# A nanobody against an Actinomycetes polyketide cyclase/dehydrase/lipid transport protein

The target was a polyketide cyclase/dehydrase/lipid transport protein from Actinomycetes: MKVITVTRATTASPETVWELFADVPGRIRWDDELESAIIEGRFGLGARGRVKLKGQPERDWEIVECVRPQRYTDRFFLPLRGTMDWAHAITPTASGCEVTFDITVAGPTAPVLRPIMRAILTRALPPTVDKLVAVAEGRVAKA

The starting nanobody, numbered sequentially along its chain, was: DVQLVESGGGLVQPGGSLRLSCAASESIFRKSAMAWYRQGPGEQRELVAVILNNGKTFYADSVKGRFTISRDNAKNMVYLLMSNLRPEDTAVYYCNRLNFEPWGQGTQVTVSS

Predicted complex (target, then binder):
Amino acid sequence: MKVITVTRATTASPETVWELFADVPGRIRWDDELESAIIEGRFGLGARGRVKLKGQPERDWEIVECVRPQRYTDRFFLPLRGTMDWAHAITPTASGCEVTFDITVAGPTAPVLRPIMRAILTRALPPTVDKLVAVAEGRVAKA
Amino acid sequence: DVQLVESGGGLVQPGGSLRLSCAASESIFRKSAMAWYRQGPGEQRELVAVILNNGKTFYADSVKGRFTISRDNAKNMVYLLMSNLRPEDTAVYYCNRLNFEPWGQGTQVTVSS
Repeated sequence: MKVITVTRATTASPETVWELFADVPGRIRWDDELESAIIEGRFGLGARGRVKLKGQPERDWEIVECVRPQRYTDRFFLPLRGTMDWAHAITPTASGCEVTFDITVAGPTAPVLRPIMRAILTRALPPTVDKLVAVAEGRVAKA
Repeated sequence: DVQLVESGGGLVQPGGSLRLSCAASESIFRKSAMAWYRQGPGEQRELVAVILNNGKTFYADSVKGRFTISRDNAKNMVYLLMSNLRPEDTAVYYCNRLNFEPWGQGTQVTVSS
């Protein structure tokens, strides 16, 4: 079930944006909701890890799609056999690229979780993507 | 550590009403989204209702218009008012923070003529 889609244009190259995604522990530089993230091994298809968001339990995730530097999808595992997929796409443009976040939920709890996640992410996701773009363009200092 | 205790279940006839209660520890309650889940005989557990810290509510389609979740932040209580009960509402009902495990013992609701 689709939750929300957010797209932003940037003058940064697709490779610059990709490296911000691939530095999983370093995502705290642009994602203010993130307390920590850990990846096991290299960033790529089938990679696994853990994430801790503010006010949320720690969660396992897996990369279920990865085509460098065009797109990848994180799958977060939820109770009651639920999943939340965060699909990321980087589409080249004449002046840089467009970055798209496309979030979906699945499983038995999805009909209730979808409107909840939409309400939360409508407020939280656009500023997060704006900060990603700012970091990619060098407008925010590297931590 | 969070302790969550469900109560208020029982046997009721179809069309009847019950109010479930959930007592939670103070330290976590006031910042958490709270949820009611249920598990019927031989069924998988399902998410029934959610209330955010700011009071906004969400419901499964099967209970919309019949169930009302509420919270009392001063008392660290969450409630589920169940109206117009049907036999399909028969389940053990569990309270927890949204998406947290493990669950408690729950409270049994049985709707039968």

All structures and outcomes described here were predicted by computation, and none was tested by experiment.

## CDR2 and CDR3 along the target's helical stretch

The first candidate changed the binder's Tyr59 to Leu in CDR2, where the tyrosine had only grazed target Val112. With this change, affinity for the target was expected to decrease. The model found no reliable placement for the binder, a result that so faint a contact did not explain. The starting design remained the current lead.

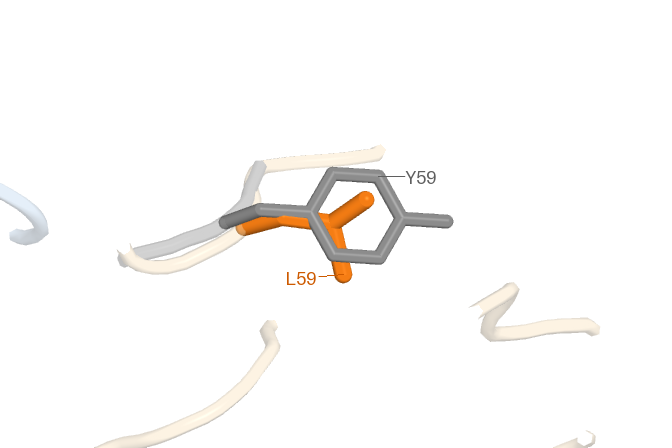
Binder Tyr59 to Leu, with the old side chain gray and the new one orange; target residues, blue in close-ups, were too distant to be drawn. In every panel, a dashed line is a polar contact in that particular model; a bond that most other predictions lack is treated as absent in the text.

The next candidate changed Asn99 to Phe in CDR3. The asparagine had rested against target Pro79, in a strand. Predicted affinity improved, and this design became the current lead. Phe99 lay against Met117 in the target's helical stretch, while binder Leu47 lost its packing with target Thr109, as did binder Leu98 with target Leu113. Covering nonpolar surface with an aromatic ring probably outweighed those losses.

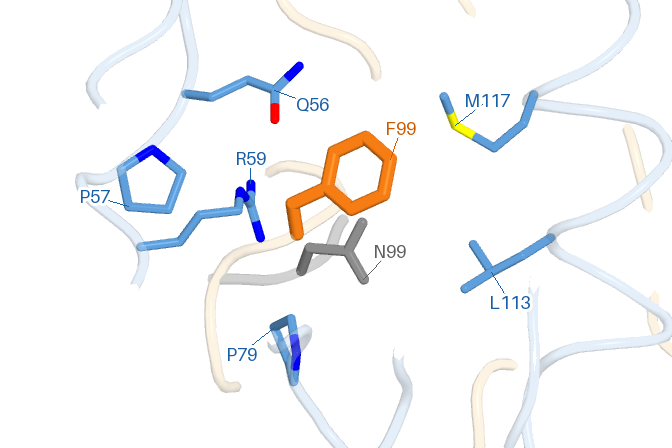
Binder Asn99 to Phe, with target residues including Pro79, Leu113 and Met117.

In CDR2, Phe58 was changed to Leu. Its ring had covered target Pro115 and Ile116. With leucine introduced, the modelled affinity fell sharply, and Phe58 was kept. No dependable complex emerged. Leucine is also hydrophobic, so this helical patch seemed to need the breadth or flatness of a ring as well.

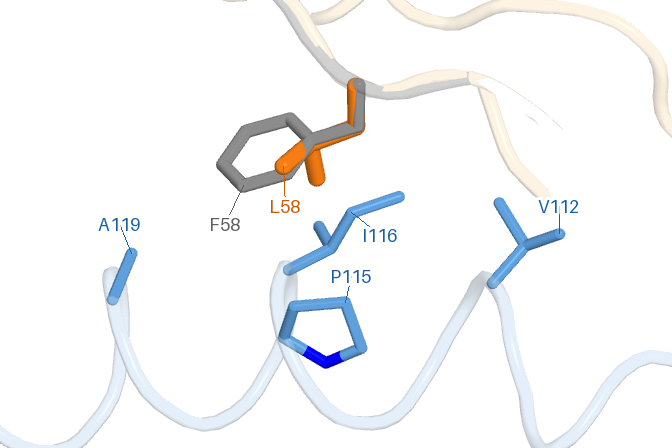
Binder Phe58 to Leu, laid onto the earlier design's pose, beside target Val112, Pro115, Ile116 and Ala119.

Another candidate changed Phe99 to Ile, replacing the ring that touched target Met117. In this case, affinity was expected to drop far below that of the current lead. The binder could not be positioned with confidence. Isoleucine is shorter and branches next to the backbone, so it may have been unable to fill the same space.

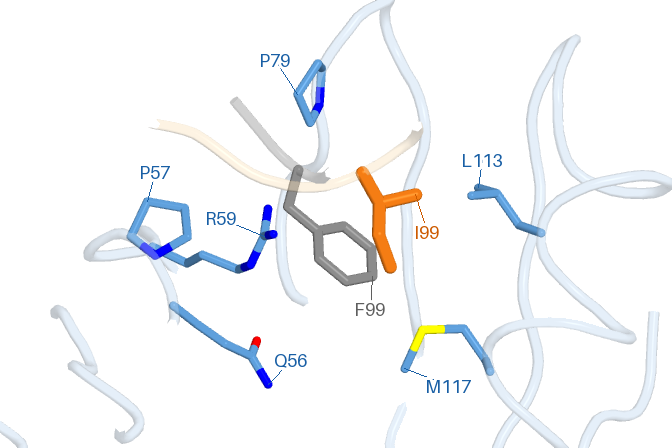
Binder Phe99 to Ile, near target Gln56, Pro79, Leu113 and Met117.

Phe99, still against target Met117 in the current lead, was next changed to Pro. Computed affinity worsened greatly, and the phenylalanine stayed. The prediction gave no trustworthy binding arrangement. Proline has little reach, lacks a backbone NH and restricts the chain, so it could have both removed the contact and distorted CDR3.

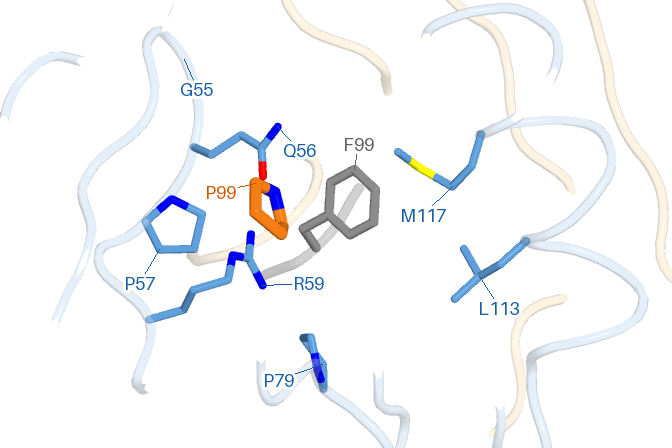
Binder Phe99 to Pro, overlaid on the earlier design's pose, near target Pro57, Pro79 and Met117.

One candidate combined Phe58 to Tyr with Phe99 to Tyr. The first ring had touched target Pro115 and Ile116, and the second target Met117. With both hydroxyl groups added, predicted affinity fell steeply, and neither change was retained.

Tyr58 kept the same partners. Tyr99 touched target Gln56, Pro57, Arg59 and Met117 and made a backbone hydrogen bond to Arg59, while binder Leu47 and Leu98 regained their earlier packing. These added contacts did not account for the loss. Partly burying a hydroxyl may have been costly, but this candidate could not show at which position.

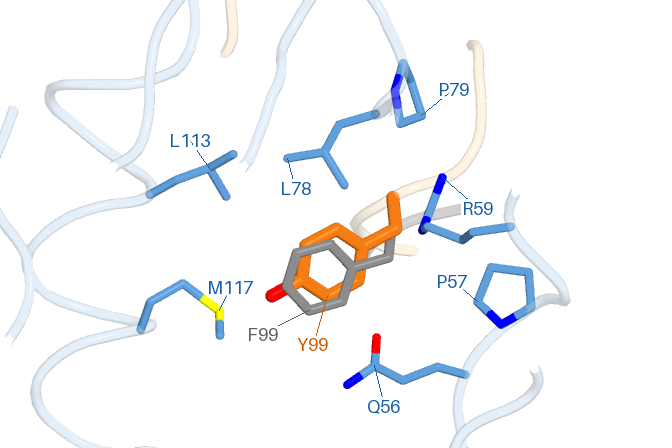
Binder Phe99 to Tyr, with target residues including Gln56, Pro57, Arg59 and Met117.

A pair of CDR2 changes followed, Leu52 to Asp and Phe58 to Leu. Leu52 had brushed target Ile116, and Phe58 had lain on target Pro115 and Ile116. For this pair, a large decrease in affinity was predicted, leaving the current lead in place. The model settled on no clear complex. A charge beside nonpolar surface might be unfavorable, but Phe58 to Leu had already done great harm alone, so the aspartate's part was unknown.

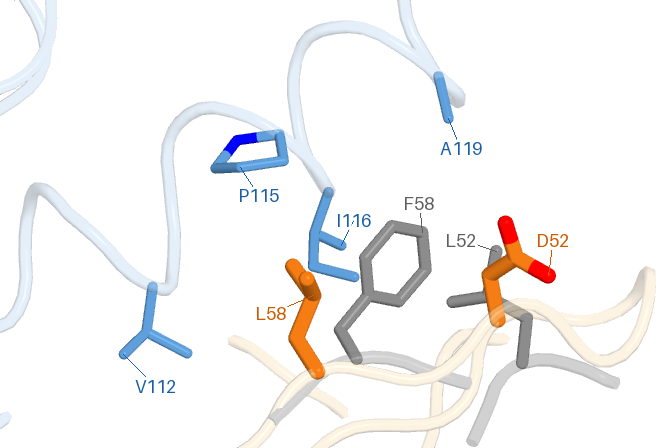
Binder Leu52 to Asp and Phe58 to Leu, beside target Val112, Pro115, Ile116 and Ala119.

## CDR3 and the target loop from Gly55 to Pro57

The next candidate changed Phe100 to Trp. The phenylalanine had leaned on Gln56 and Pro57 in a target loop. Modelled affinity improved, and the design carrying Phe99 and Trp100 became the current lead. Trp100 kept both contacts and added a hydrogen bond to the backbone of target Gly55. Unlike a phenyl ring, an indole has an NH donor, which probably suited a loop offering both a packing surface and an accessible carbonyl.

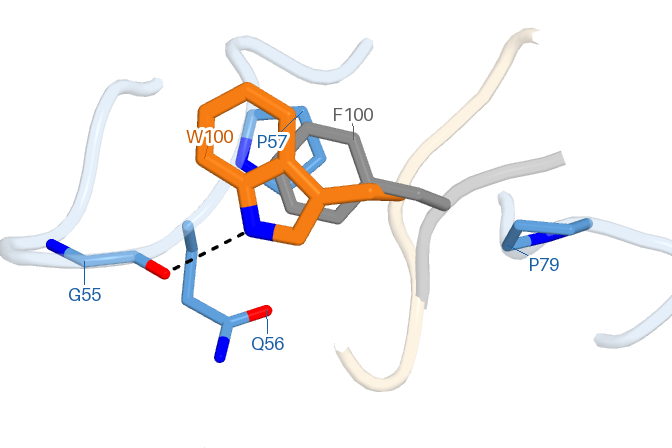
Binder Phe100 to Trp, with target Gly55, Gln56, Pro57 and Pro79.

Leu98 to Gly was then combined with Phe99 to Tyr. Leu98 had made only light contact with target Gln56, Leu113 and Ile116, whereas Phe99 now sat among target Arg59, Leu78, Pro79, Leu113 and Met117. With these changes introduced, computed affinity fell a long way, and both were dropped. The binder's placement was uncertain. Glycine may have loosened the loop while the hydroxyl disturbed a largely nonpolar site, though their effects could not be separated.

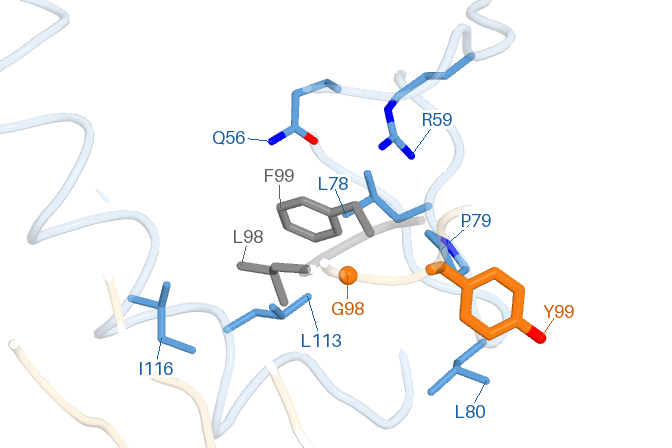
Binder Leu98 to Gly and Phe99 to Tyr, laid onto the earlier design's pose, near target Leu78, Pro79, Leu113 and Ile116.

Another candidate paired Phe99 to Trp with Trp100 to Asn. Phe99 had occupied the site between the target's strands and helical stretch, and Trp100 had held the target's Gly55 loop. Affinity was expected to decrease greatly, so the current lead stood.

Trp99 touched target Pro57, Arg59, Leu78 and Leu113, with a backbone hydrogen bond to Arg59, but no longer packed against Met117. Asn100 only skimmed the target. Binder Leu47 and Leu98 gained packing, while binder Gln44 lost its hydrogen bond to target Arg81. An oversized ring at 99, a missing ring at 100, or both could have been responsible.

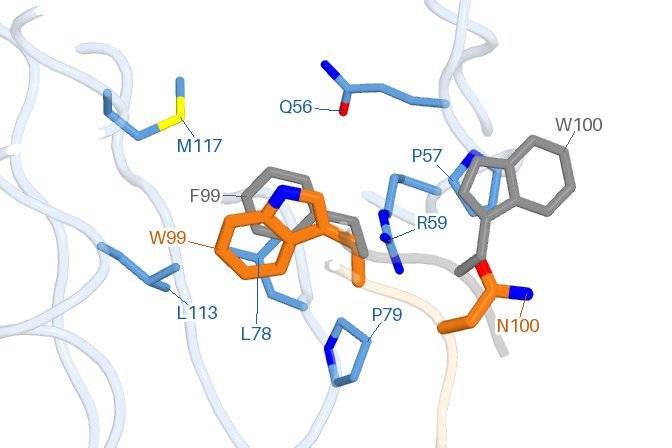
Binder Phe99 to Trp and Trp100 to Asn, with target residues including Pro57, Arg59, Leu78 and Leu113.

Leu98, at the fringe of target Gln56, Leu113 and Ile116, was next changed to Asp alone. Predicted affinity worsened severely, and the leucine was kept. No convincing complex was obtained. Although its contacts were light, Leu98 may have helped to shape CDR3, and a carboxylate would probably have been poorly solvated so near the target's hydrophobic residues.

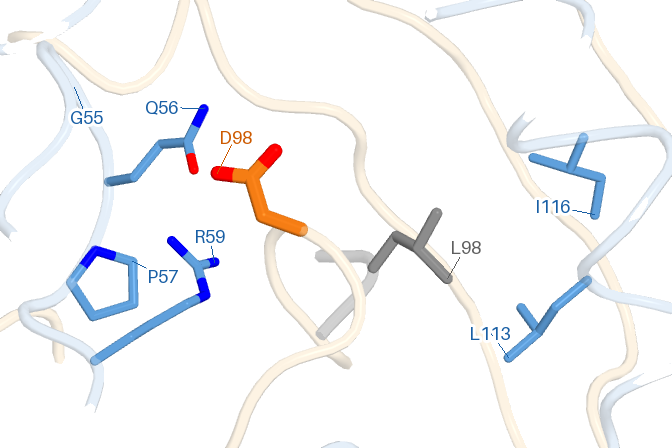
Binder Leu98 to Asp, near target Gln56, Leu113 and Ile116.

## CDR1, CDR2 and the target surface from Pro115 to Arg123

The next candidate changed Ala33 to Glu in CDR1 and Lys56 to Glu in CDR2. Ala33 had no consistent target contact, and Lys56 just reached target Ala119. With the two glutamates in place, modelled affinity rose, and both joined Phe99 and Trp100 in the current lead.

Glu33 grazed target Ile120 and Glu56 grazed target Ala119, while binder Glu101 lost its packing with target Pro79. These contacts did not explain the gain. A more negative binder surface may have complemented nearby target Arg123, but no salt bridge was seen, and neither change could be credited alone.

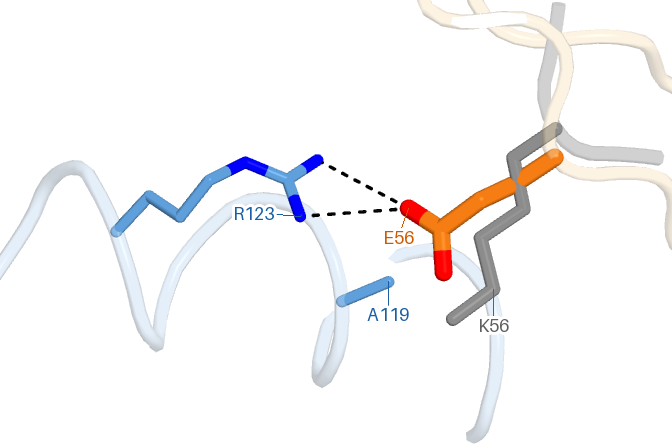
Binder Lys56 to Glu, with target Ala119 and Arg123.

Val50, which sat against target Ile116, was then changed to Ile. With this extra methylene group, affinity was expected to decrease steeply, and valine was retained. Ile50 still touched target Ile116, and binder Phe99 gained packing with target Pro79, so the contacts gave no clear cause. The space may have been too tight for a larger side chain.

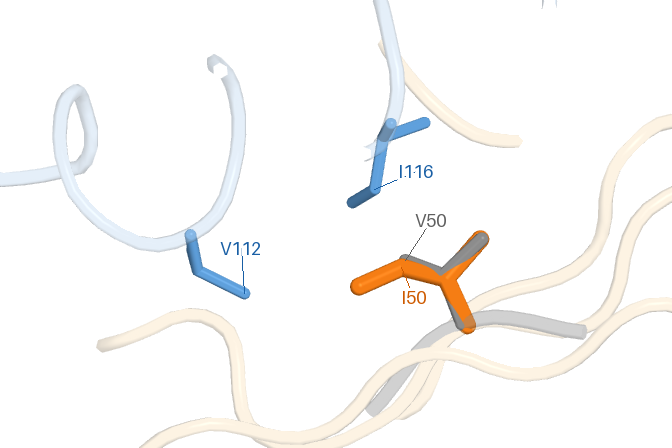
Binder Val50 to Ile, beside target Val112 and Ile116.

Phe58 to Leu was tried on this lead too, where the ring spanned target Pro115, Ile116 and Ala119. Computed affinity worsened greatly, and the change was discarded. Once more the binder had no well-defined position. The gains made elsewhere apparently had not reduced its dependence on this ring.

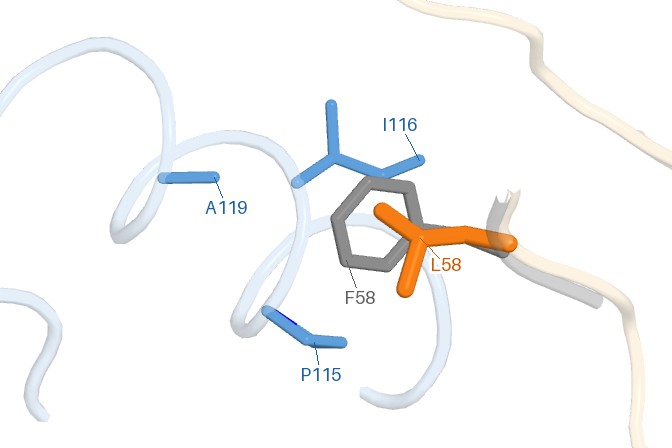
Binder Phe58 to Leu, with target Pro115, Ile116 and Ala119.

## CDR3 among the target's loops and strands

In CDR3, Arg97 was changed to Asn. The arginine had made only glancing contact with target Gly55. With asparagine introduced, predicted affinity fell far below that of the current lead.

Asn97 lightly touched target Gly55 and Pro57, but other contacts shifted. Binder Trp100 lost its hydrogen bond to target Gly55 and its packing with Gln56, and binder Phe99 exchanged target Leu113 for Pro57. New packing by binder Glu33 and Leu98 did not compensate. Arg97 therefore seemed to act indirectly, by holding the aromatic residues of CDR3 in position.

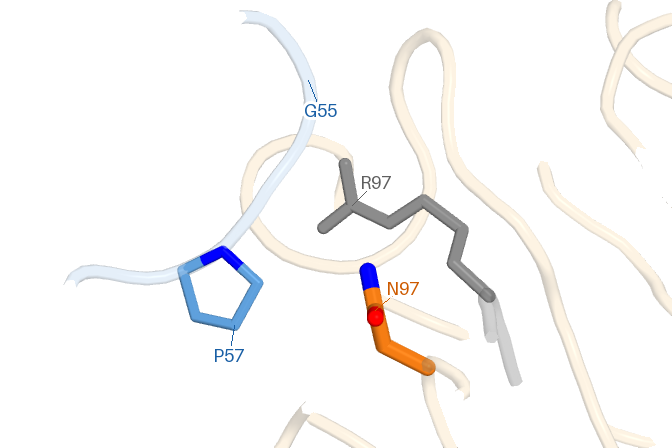
Binder Arg97 to Asn, near target Gly55 and Pro57.

Phe99 to Tyr was then made on its own. In the current lead, the ring touched target Gln56, Leu78, Leu113 and Met117. A large decrease in affinity was predicted, and Phe99 stayed.

Tyr99 kept target Gln56 and Met117 and made a backbone hydrogen bond to target Arg59, but lost both leucines. Binder Glu33 and Glu101 gained contacts, whereas Phe58 lost target Ala119 and Trp100 lost its bond to target Gly55. The hydroxyl alone was thus enough to do harm, probably by drawing the ring out of its nonpolar seat.

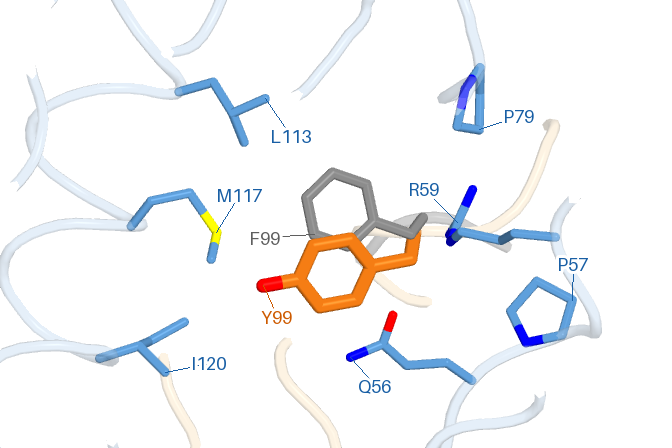
Binder Phe99 to Tyr, with target residues including Gln56, Arg59, Leu113 and Met117.

Another candidate changed Trp100 to Glu. The indole had lain along target Gly55, Gln56 and Pro57, hydrogen bonded to the Gly55 backbone. Modelled affinity worsened, and tryptophan was kept. Glu100 packed only against target Pro57, which binder Phe99 also reached, and the bond from binder Gln44 to target Arg81 disappeared. The likely reason was that glutamate offered neither a broad ring nor a side-chain donor.

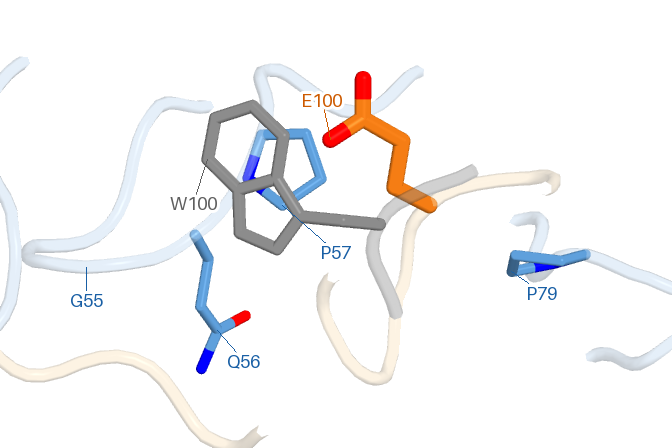
Binder Trp100 to Glu, beside target Gly55, Gln56, Pro57 and Pro79.

Glu101, in marginal contact with target Pro79, was changed to Pro. With proline introduced, computed affinity held roughly steady, and the current lead was not replaced. Pro101 made no lasting target contact, while binder Phe99 gained packing with target Pro79. The side chain at 101 appeared to contribute little.

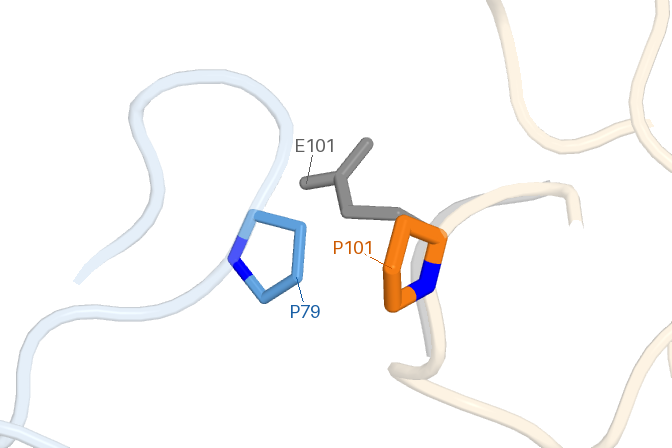
Binder Glu101 to Pro, with target Pro79.

## The whole interface

The best design carried Ala33 to Glu, Lys56 to Glu, Asn99 to Phe and Phe100 to Trp. Its predicted affinity was far better than that of the starting nanobody, and its interface was modelled with confidence.

Its sequence was: DVQLVESGGGLVQPGGSLRLSCAASESIFRKSEMAWYRQGPGEQRELVAVILNNGETFYADSVKGRFTISRDNAKNMVYLLMSNLRPEDTAVYYCNRLFWEPWGQGTQVTVSS

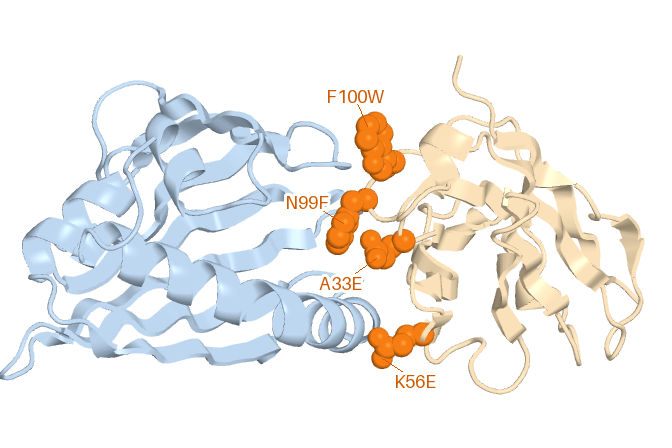
The final complex, with the target pale blue, the binder pale orange and side chains that differ from the start as orange spheres.

The predictions favored a binder built around three aromatic side chains. Phe58 covered target Pro115, Ile116 and Ala119. Phe99 placed a nonpolar ring among target Gln56, Leu78, Leu113 and Met117. Trp100 supplied both a ring and a hydrogen bond donor to the target's Gly55 loop.

Around them, the predictions favored a compact valine at 50 against target Ile116, retention of Arg97, Leu98 and Tyr59 despite their light contacts, and glutamates at 33 and 56, judged only as a pair. Binder Leu52 met target Ile120 but was never changed alone. The framework went unvaried, with Tyr37 against target Leu80, Leu47 against target Val112 and Leu113, and Gln44 hydrogen bonded to target Arg81.

Although position 101 tolerated proline, the predictions disfavored leucine at 58, isoleucine, proline or tyrosine at 99, extra bulk at 50, and acidic residues at 98 or 100. They rewarded close matching of shape and polarity more consistently than the addition of contacts.